Antibody Fv substitutions against a bacterial DUF6922 domain-containing protein

Target: MKSKIPENIAPCFWSYNIEDIDLKKDKEMVITRILNYGSPERIKWLYSVYAEDDVKDVVLNPGRGKWFKKVLNFWETMLKIEIPKSKKEKAIFRLDPF

Starting heavy and light chains, each numbered sequentially: VH: EVQLVESGGGLVKPGGSLKLSCTASGFTLSDYPMSWVRQTPEKRLEWVAFINMGFDLTYYPDTVKGRFTISRDNAENTLYLQMSSLKSEDTAIYYCARYSPNFGLYWGLGTTLTVSS VL: DIQMTQSPSSLSASLGGRVTITCKASQDIDNELAWYQHKPGKGPRLLIHYSSKLQPGIPSRFSGSGSGRDYSFSISNLEPEDVATYYCLQVDPILSFGAGTKLELK

Structure prediction before any mutation:
């Protein structure tokens, strides 16, 4: 069952059709987008939808080329997890110098 | 109604500097990722700067890195592109663009920069 | 950056005809591709998003397809208003544009 993305969350999904996002099926994408592009209010929404273990799992297995390095380092620290170096390096946007 | 109005273009000599402005209305600029895109005289579209909304991270292609700086003033709801060490290759129409849901980019009408001796 | 190789650079076709424009990405972009129409004096107009999804208000004679690295855009039943330059664009978060295709009517 598709869930509506709130209006204040929608700006994070410029590369998707909002009405087609399924919060269950697209969990990895949604978490990745909110953690990379969200504000404190949007992160609060994220935790109203997903358990912290779901968020940790996505950050521990970050999508290839989907992350800003500073953001991934921040969430590694905040979530108290350690991402294997090779996974972390592959996850960083190609144009991110750090 | 969503609007983006670019201004500040003009004629500049090589090596010069210029600051472009993009005033947003109908939305809060800091809620959206923004880019500057230029159209060259050859009609090619080139991305030249990006600023995200959550972490104030900025990115530039190698062609302008170190010479261009994107920034925003949330109180004035205005996006900026500070350009320095301008080259003739920088001659273009410059557009600000708002990233929007459903793959939308809202574009302004553009402001023209000419870099010529 | 991701390179978008767009072909052809120009097209000339008759009213009522059909044209196809292609873009090849330098790596898999997972359908994160849009097609834009650009006319002089106006901002670019979004036609197709997520490689094949038609924007609201865009006529169904415009279509897109593809996956992975290879994408196509077609216009059928060409009309005079279709004279424009068309661009493919990879959107996330860096904008990578194809070189454009100038469409003219014979």
């Amino acid at each position: 069952m598709k869930s509506k993305i709130p209006e204040n969350i929608a700006p994070c999904f410029w590369s998707y059709n909002i009405e087609d996002i399924d919060l269950k099926k697209d969990k990895e994408m949604v978490i990745t987008r909110i953690l990379n592009y969200g504000s404190p209010e949007r992160i609060k929404w994220l935790y109203s939808v997903y358990a912290e273990d779901d968020v940790k799992d996505v950050v521990l297995n970050p999508g290839r080329g989907k992350w800003f390095k500073k953001v991934l380092n921040f969430w590694e620290t905040m979530l108290k997890i350690e991402i294997p170096k090779s996974k972390k390096e592959k996850a960083i946007f190609r144009l991110d110098p750090f | 109604e969503v609007q983006l109005v670019e201004s500040g273009g003009g004629l500049v000599k090589p090596g010069g500097s210029l600051k472009l402005s993009c005033t947003a209305s109908g939305f809060t600029l800091s809620d959206y990722p923004m880019s500057w895109v230029r159209q060259t005289p050859e009609k090619r579209l080139e991305w030249v700067a990006f600023i995200n909304m959550g972490f104030d991270l900025t990115y530039y292609p190698d062609t302008v890195k170190g010479r261009f700086t994107i920034s925003r003033d949330n109180a004035e709801n205005t996006l900026y592109l500070q350009m320095s060490s301008l080259k003739s290759e920088d001659t273009a129409i410059y557009y600000c663009a708002r990233y929007s849901p459903n793959f939308g980019l809202y574009w302004g009408l553009g402001t023209t920069l000419t870099v010529s001796s | 950056d991701i390179q978008m190789t767009q072909s052809p650079s120009s097209l000339s076709a008759s009213l009522g005809g059909r044209v196809t424009i292609t873009c090849k990405a330098s790596q898999d972009i997972d359908n994160e591709l849009a097609w834009y129409q650009h006319k002089p004096g106006k901002g670019p107009r979004l036609l197709i998003h997520y490689s094949s999804k038609l924007q609201p208000g865009i006529p169904s004679r415009f279509s897109g397809s593809g996956s992975g690295r290879d994408y196509s855009f077609s216009i059928s039943n060409l009309e005079p208003e279709d004279v424009a330059t068309y661009y493919c664009l990879q959107v996330d978060p860096i904008l990578s544009f194809g070189a454009g295709t100038k469409l003219e009517l014979k």

Every structure and binding outcome described here is a computational prediction, not a measurement.

1. Is the heavy Phe103Ile mutant a stronger binder than the starting design? Prediction: yes, much stronger. Neither side chain at this CDR-H3 position makes steady contact with the target, so the effect is probably indirect, perhaps through the shape of the loop. Heavy Pro101 now packs against target Trp14 and heavy Tyr59 against target Phe93, while light Asp92 moves its salt bridge from target Arg33 to Arg94. This becomes the best design so far.

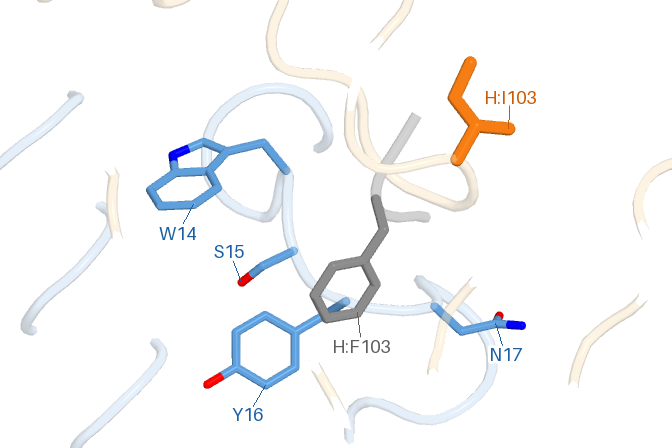
Heavy Phe103Ile with target Trp14, Ser15, Tyr16 and Asn17, showing the old side chain in gray, the new one in orange and the target in blue. The close-ups each come from a single predicted structure, whose polar contacts are dashed; the text follows the consensus of the predictions, so the two can differ.

2. Is heavy Tyr99Phe better, worse or the same for binding, compared with the best design so far? Prediction: worse. Both rings at this CDR-H3 position rest against target Trp14, so direct contacts do not explain why the hydroxyl matters. Elsewhere, heavy Tyr59 loses its packing with target Phe93 and its hydrogen bond to target Asp96, and light Asp92 returns to target Arg33. Tyr99 stays.

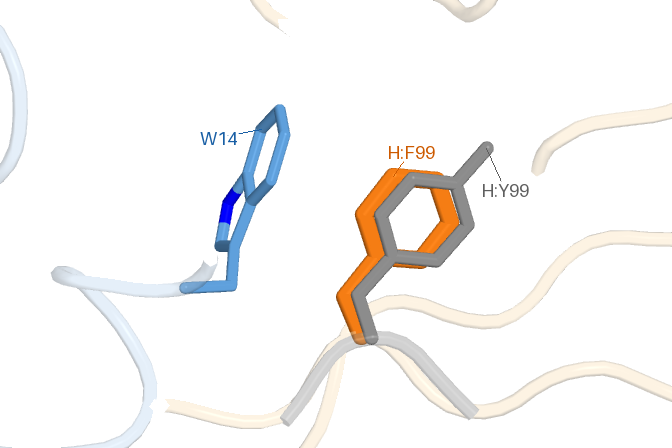
Heavy Tyr99Phe with target Trp14.

3. How does heavy Asn102Lys change binding? Prediction: it erodes binding severely. In CDR-H3, Asn102 hydrogen bonds to the backbone of target Tyr16 and Ile18. Lysine keeps the main-chain bond to Tyr16 but trades the Ile18 bond for a salt bridge with target Glu19, and neighboring heavy Pro101 loses target Trp14. A short amide fitted against the backbone seems to be worth more here than a charge on a long, flexible arm. Asn102 stays.

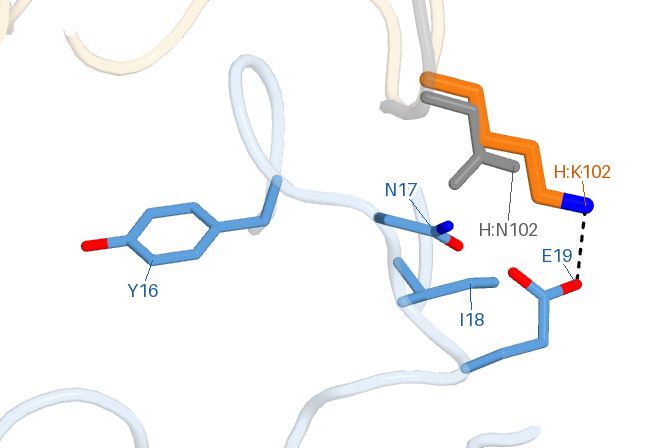
Heavy Asn102Lys with target Tyr16, Asn17, Ile18 and Glu19.

4. Is binding lower or higher after heavy Pro101Phe? Prediction: far lower. This CDR-H3 proline nestles against target Ala10, Pro11, Trp14 and Ile18, a largely nonpolar patch. Phenylalanine is nonpolar too, but the mutant has no reliably modelled binding arrangement, so its contacts cannot be read. The larger ring may fit poorly, or the loop may need proline's constraint on its backbone. The substitution is discarded.

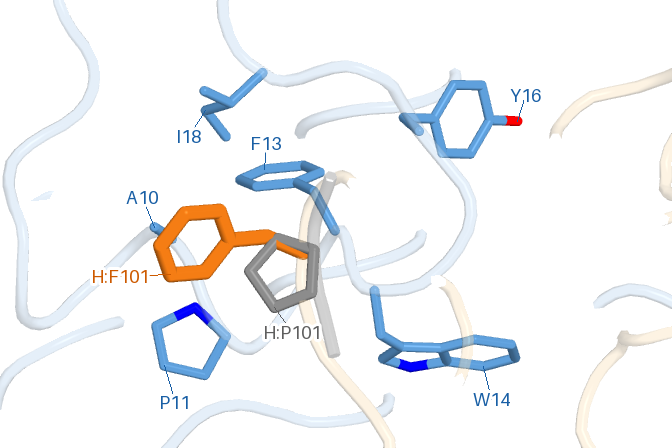
Heavy Pro101Phe with target Ala10, Pro11, Phe13, Trp14, Tyr16 and Ile18.

5. What is the expected effect of heavy Pro101Gly? Prediction: greatly diminished binding. Again the antibody cannot be placed on the target with confidence. Glycine removes the ring that lay against target Ala10, Pro11, Trp14 and Ile18, and it frees the backbone. Since shrinking the residue also fares badly, excess bulk cannot be the only problem at this position. Pro101 stays.

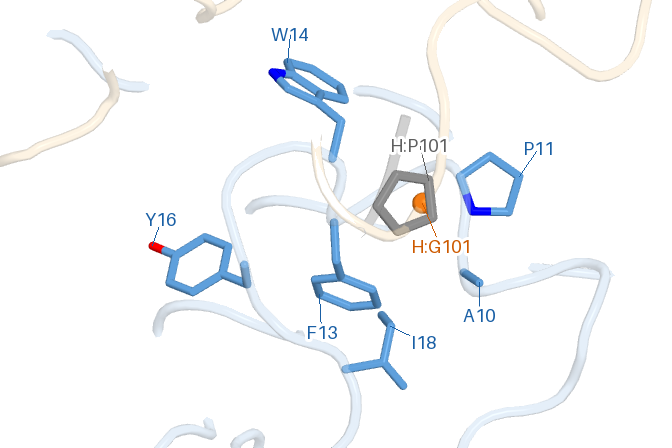
Heavy Pro101Gly with target Ala10, Pro11, Phe13, Trp14, Tyr16 and Ile18.

6. Would heavy Tyr32Met be a step backward? Prediction: yes, binding worsens sharply. Tyrosine and methionine at this CDR-H1 position both touch target Pro11, but a flat aromatic face is plausibly a better partner for a proline ring than a flexible chain is. Farther away, the light chain gains packing with target Tyr16 and Tyr37, while heavy Tyr59 and light Ile94 both lose target Phe93. Tyr32 stays.

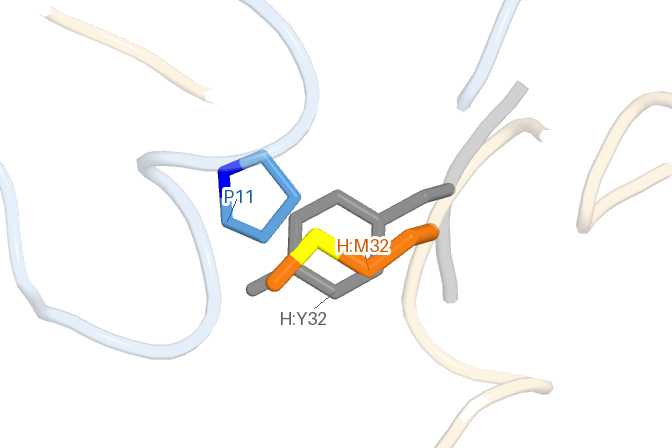
Heavy Tyr32Met with target Pro11.

7. Is the heavy Pro101Ile mutant a stronger binder? Prediction: no, it is much weaker. Isoleucine keeps contact with target Ala10 and Pro11 but loses Trp14 and Ile18. With aromatic, minimal and branched replacements all faring badly, the likely requirement is proline's combination of compact shape and rigid backbone. Pro101 is retained.

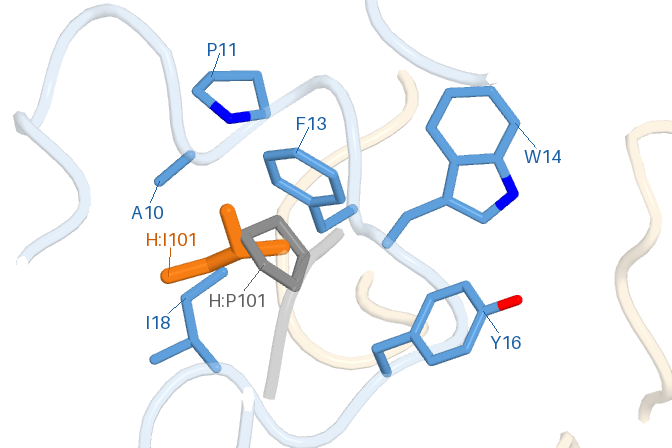
Heavy Pro101Ile with target Ala10, Pro11, Phe13, Trp14, Tyr16 and Ile18.

8. Does light Glu32Thr make binding better, worse or the same? Prediction: about the same. In the best design so far, this CDR-L1 glutamate has no steady target contact. The shorter threonine packs against target Ser15, as does light His49, and heavy Gly104 gains a main-chain hydrogen bond with target Trp14. Meanwhile, heavy Pro101 loses target Trp14, heavy Tyr59 loses target Phe93, and light Asp92 loses target Arg94. Gains and losses may cancel, and Glu32 stays.

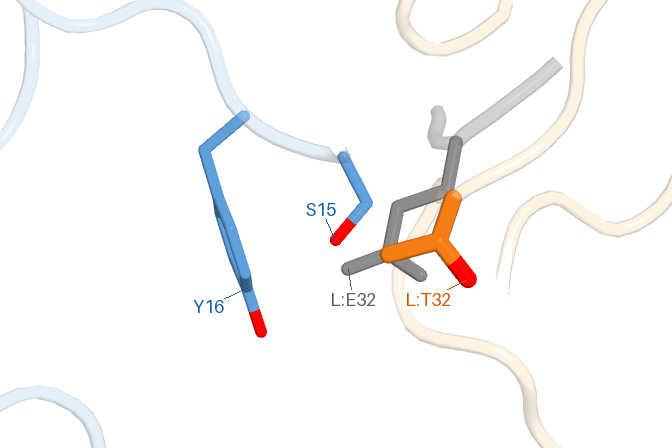
Light Glu32Thr with target Ser15 and Tyr16.

9. What does light Ile94Leu do to binding? Prediction: it weakens binding. Ile94, in CDR-L3, lies against Phe93 and Leu95 in a loop near the target's C terminus. Leucine is the same size but branches farther from the backbone, and it touches only Leu95. Heavy Tyr59 also loses target Phe93, and the salt bridge from light Asp92 to target Arg94 goes. Shape appears to matter here as well as hydrophobicity. Leucine is not kept.

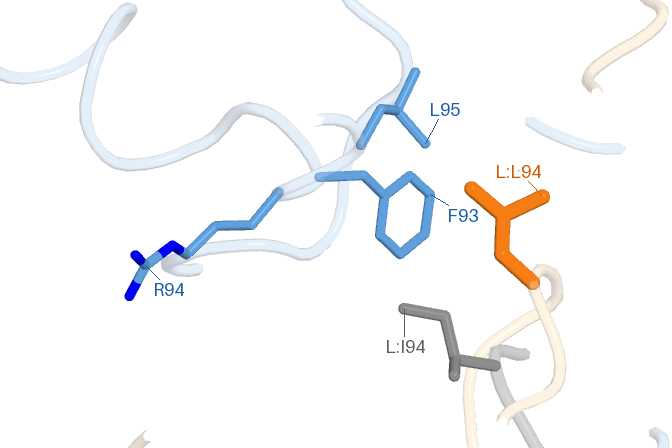
Light Ile94Leu with target Phe93, Arg94 and Leu95.

10. Does binding end up lower or higher with heavy Asp31Lys? Prediction: neither, it is essentially the same. This CDR-H1 residue hydrogen bonds to target Arg42 through its backbone, which lysine does equally well. That probably explains why reversing the charge matters so little, even beside an arginine. Asp31 stays.

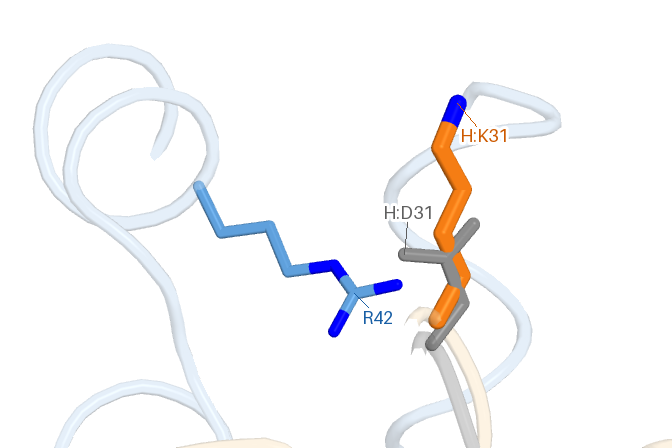
Heavy Asp31Lys with target Arg42.

11. What effect is expected from heavy Tyr32Trp/Tyr59Phe? Prediction: diminished binding. Trp32 in CDR-H1 still meets target Pro11. Phe59 in CDR-H2 keeps the packing against target Phe68, Phe93, Leu95 and Asp96, but without a hydroxyl it loses the hydrogen bond to Asp96. Either that loss or the bulkier ring at position 32 could be responsible, and the paired substitutions cannot be separated. Both tyrosines stay.

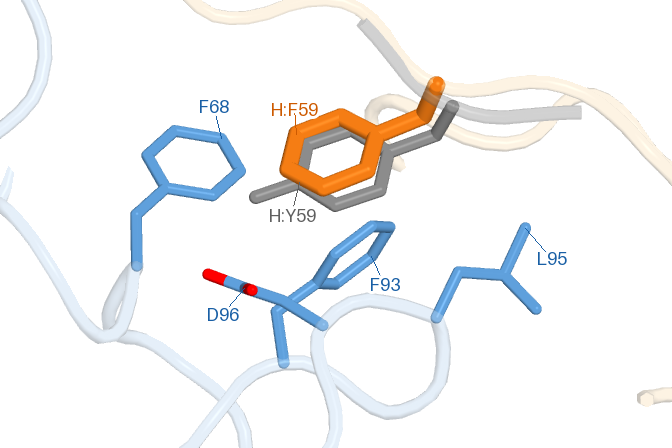
Heavy Tyr59Phe with target Phe68, Phe93, Leu95 and Asp96.

12. Would light Ile94Phe set this binder back? Prediction: no, it is a step forward. Phenylalanine keeps the CDR-L3 contacts with target Phe93 and Leu95 and also reaches target Phe68. It seems to span this hydrophobic cluster more fully than isoleucine or leucine can. Elsewhere, heavy Asn102 packs against target Ile18 and heavy Gly104 forms a main-chain bond with target Trp14. Heavy Met53, Tyr59 and Pro101 lose target Cys12, Phe93 and Trp14, respectively, so those contacts appear dispensable. This becomes the best design so far.

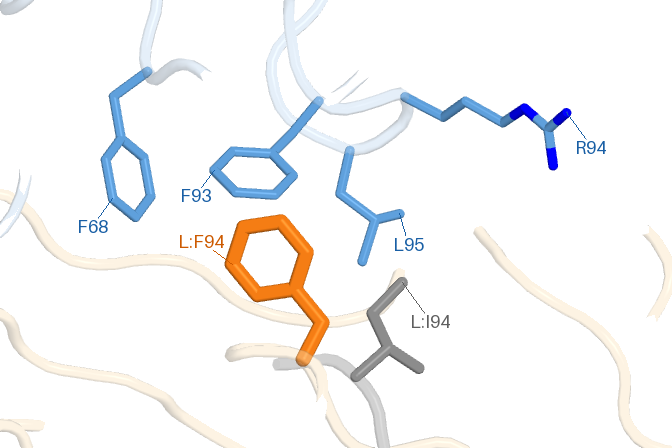
Light Ile94Phe with target Phe68, Phe93, Arg94 and Leu95.

13. Is the heavy Met53Tyr/Phe55Tyr mutant a stronger binder? Prediction: no, it binds about as well. Both positions lie in CDR-H2. Residue 53 shifts from target Tyr37 to Gly38 and Ser39. Tyr55 keeps target Val71, touches Asn36, and hydrogen bonds to Trp75 and the Leu35 backbone, but gives up Phe55's packing with target Phe74 and its backbone bond to target Lys70. The new polar contacts may only make up for what is lost. Neither substitution is kept.

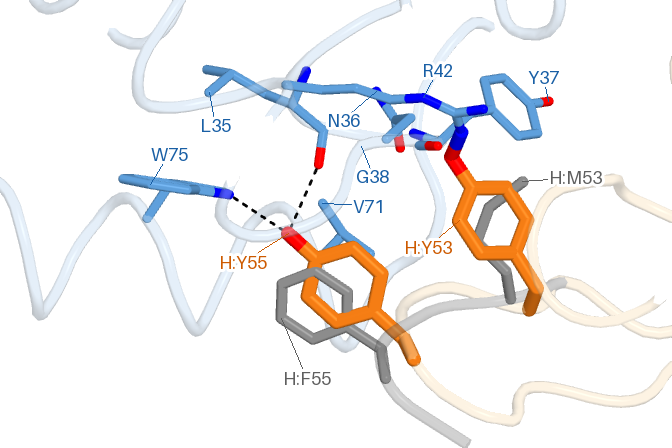
Heavy Met53Tyr/Phe55Tyr with target Leu35, Asn36, Tyr37, Gly38, Arg42, Val71 and Trp75.

14. Is heavy Pro33Ser/Phe55Trp better, worse or the same for binding? Prediction: better. In CDR-H1, Pro33 only grazes target Pro11, Trp14 and Tyr37, and serine just brushes Tyr37. In CDR-H2, Trp55 loses the bond to target Lys70 but keeps the packing against the helical target residues Val71 and Phe74, and it hydrogen bonds to the backbone of target Leu35 and Asn36. An indole offers both a broad nonpolar face and a hydrogen-bond donor, which may suit this site. Heavy Asn52 also gains target Phe68, and heavy Met53 gains target Pro11 and Cys12. Neither substitution is tested alone, so the credit belongs to the pair, and both enter the best design so far.

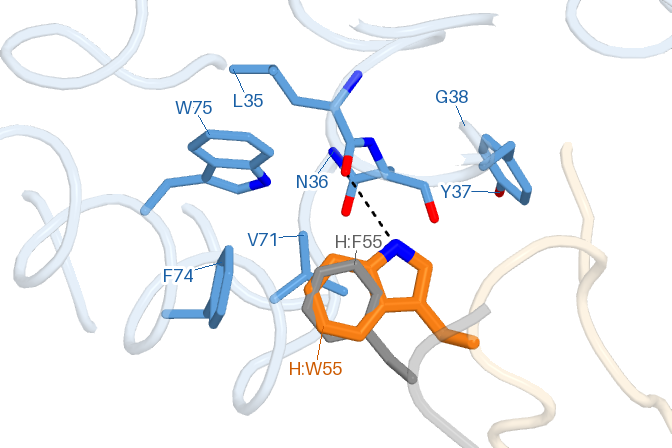
Heavy Phe55Trp with target Leu35, Asn36, Tyr37, Gly38, Val71, Phe74 and Trp75.

15. How does heavy Tyr99Gly change binding? Prediction: it erodes binding severely. Without the ring, this CDR-H3 position hardly meets target Trp14. Heavy Gly104 loses its main-chain bond to that residue, and light Glu32 and His49 lose target Ser15. New contacts from light Asp92 to target Tyr37 and from light Pro93 to target Phe68 apparently do not compensate. Together with Tyr99Phe, this suggests that the whole tyrosine is needed, and it stays.

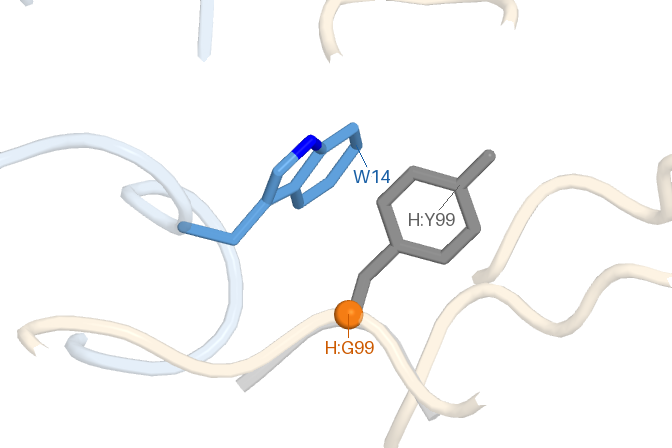
Heavy Tyr99Gly with target Trp14.

The best design overall is mutant 14, carrying heavy Pro33Ser/Phe55Trp/Phe103Ile and light Ile94Phe. Its interface is modelled with confidence, and it is predicted to bind far better than the starting design.

Final sequences: VH: EVQLVESGGGLVKPGGSLKLSCTASGFTLSDYSMSWVRQTPEKRLEWVAFINMGWDLTYYPDTVKGRFTISRDNAENTLYLQMSSLKSEDTAIYYCARYSPNIGLYWGLGTTLTVSS VL: DIQMTQSPSSLSASLGGRVTITCKASQDIDNELAWYQHKPGKGPRLLIHYSSKLQPGIPSRFSGSGSGRDYSFSISNLEPEDVATYYCLQVDPFLSFGAGTKLELK

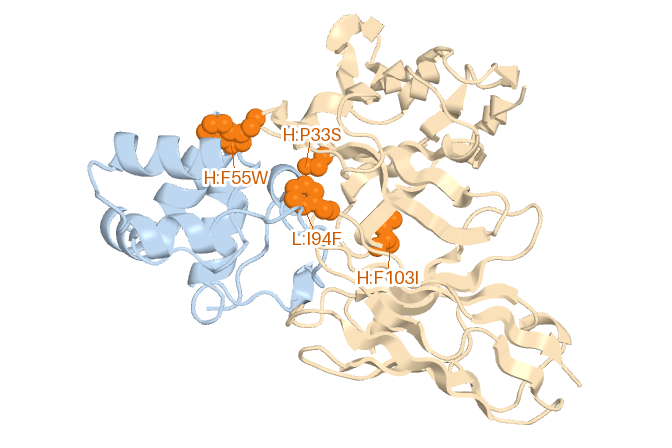
The final complex, with the target in pale blue, the binder in pale orange and the side chains that differ from the start as orange spheres.

Along the target stretch from Ala10 to Ile18, the predictions favor tyrosines at heavy 32 and 99 against Pro11 and Trp14, a compact, rigid proline at heavy 101, and asparagine at heavy 102 to bond with the target backbone. Next to these, isoleucine is preferred to phenylalanine at heavy 103, although it makes no steady contact.

The target's Phe68, Phe93 and Leu95 cluster favors aromatic partners: phenylalanine at light 94, alongside the retained heavy Phe50 and Tyr59. Near target Leu35, Asn36, Val71 and Phe74, the favored choice is tryptophan at heavy 55, which both packs and hydrogen bonds, tested only together with serine at heavy 33.

Heavy 31 tolerates lysine and light 32 tolerates threonine, with no predicted gain. The predictions argue against replacing heavy Pro101, Tyr99 or Tyr32, trading heavy Asn102's backbone bond for a salt bridge, or using leucine at light 94.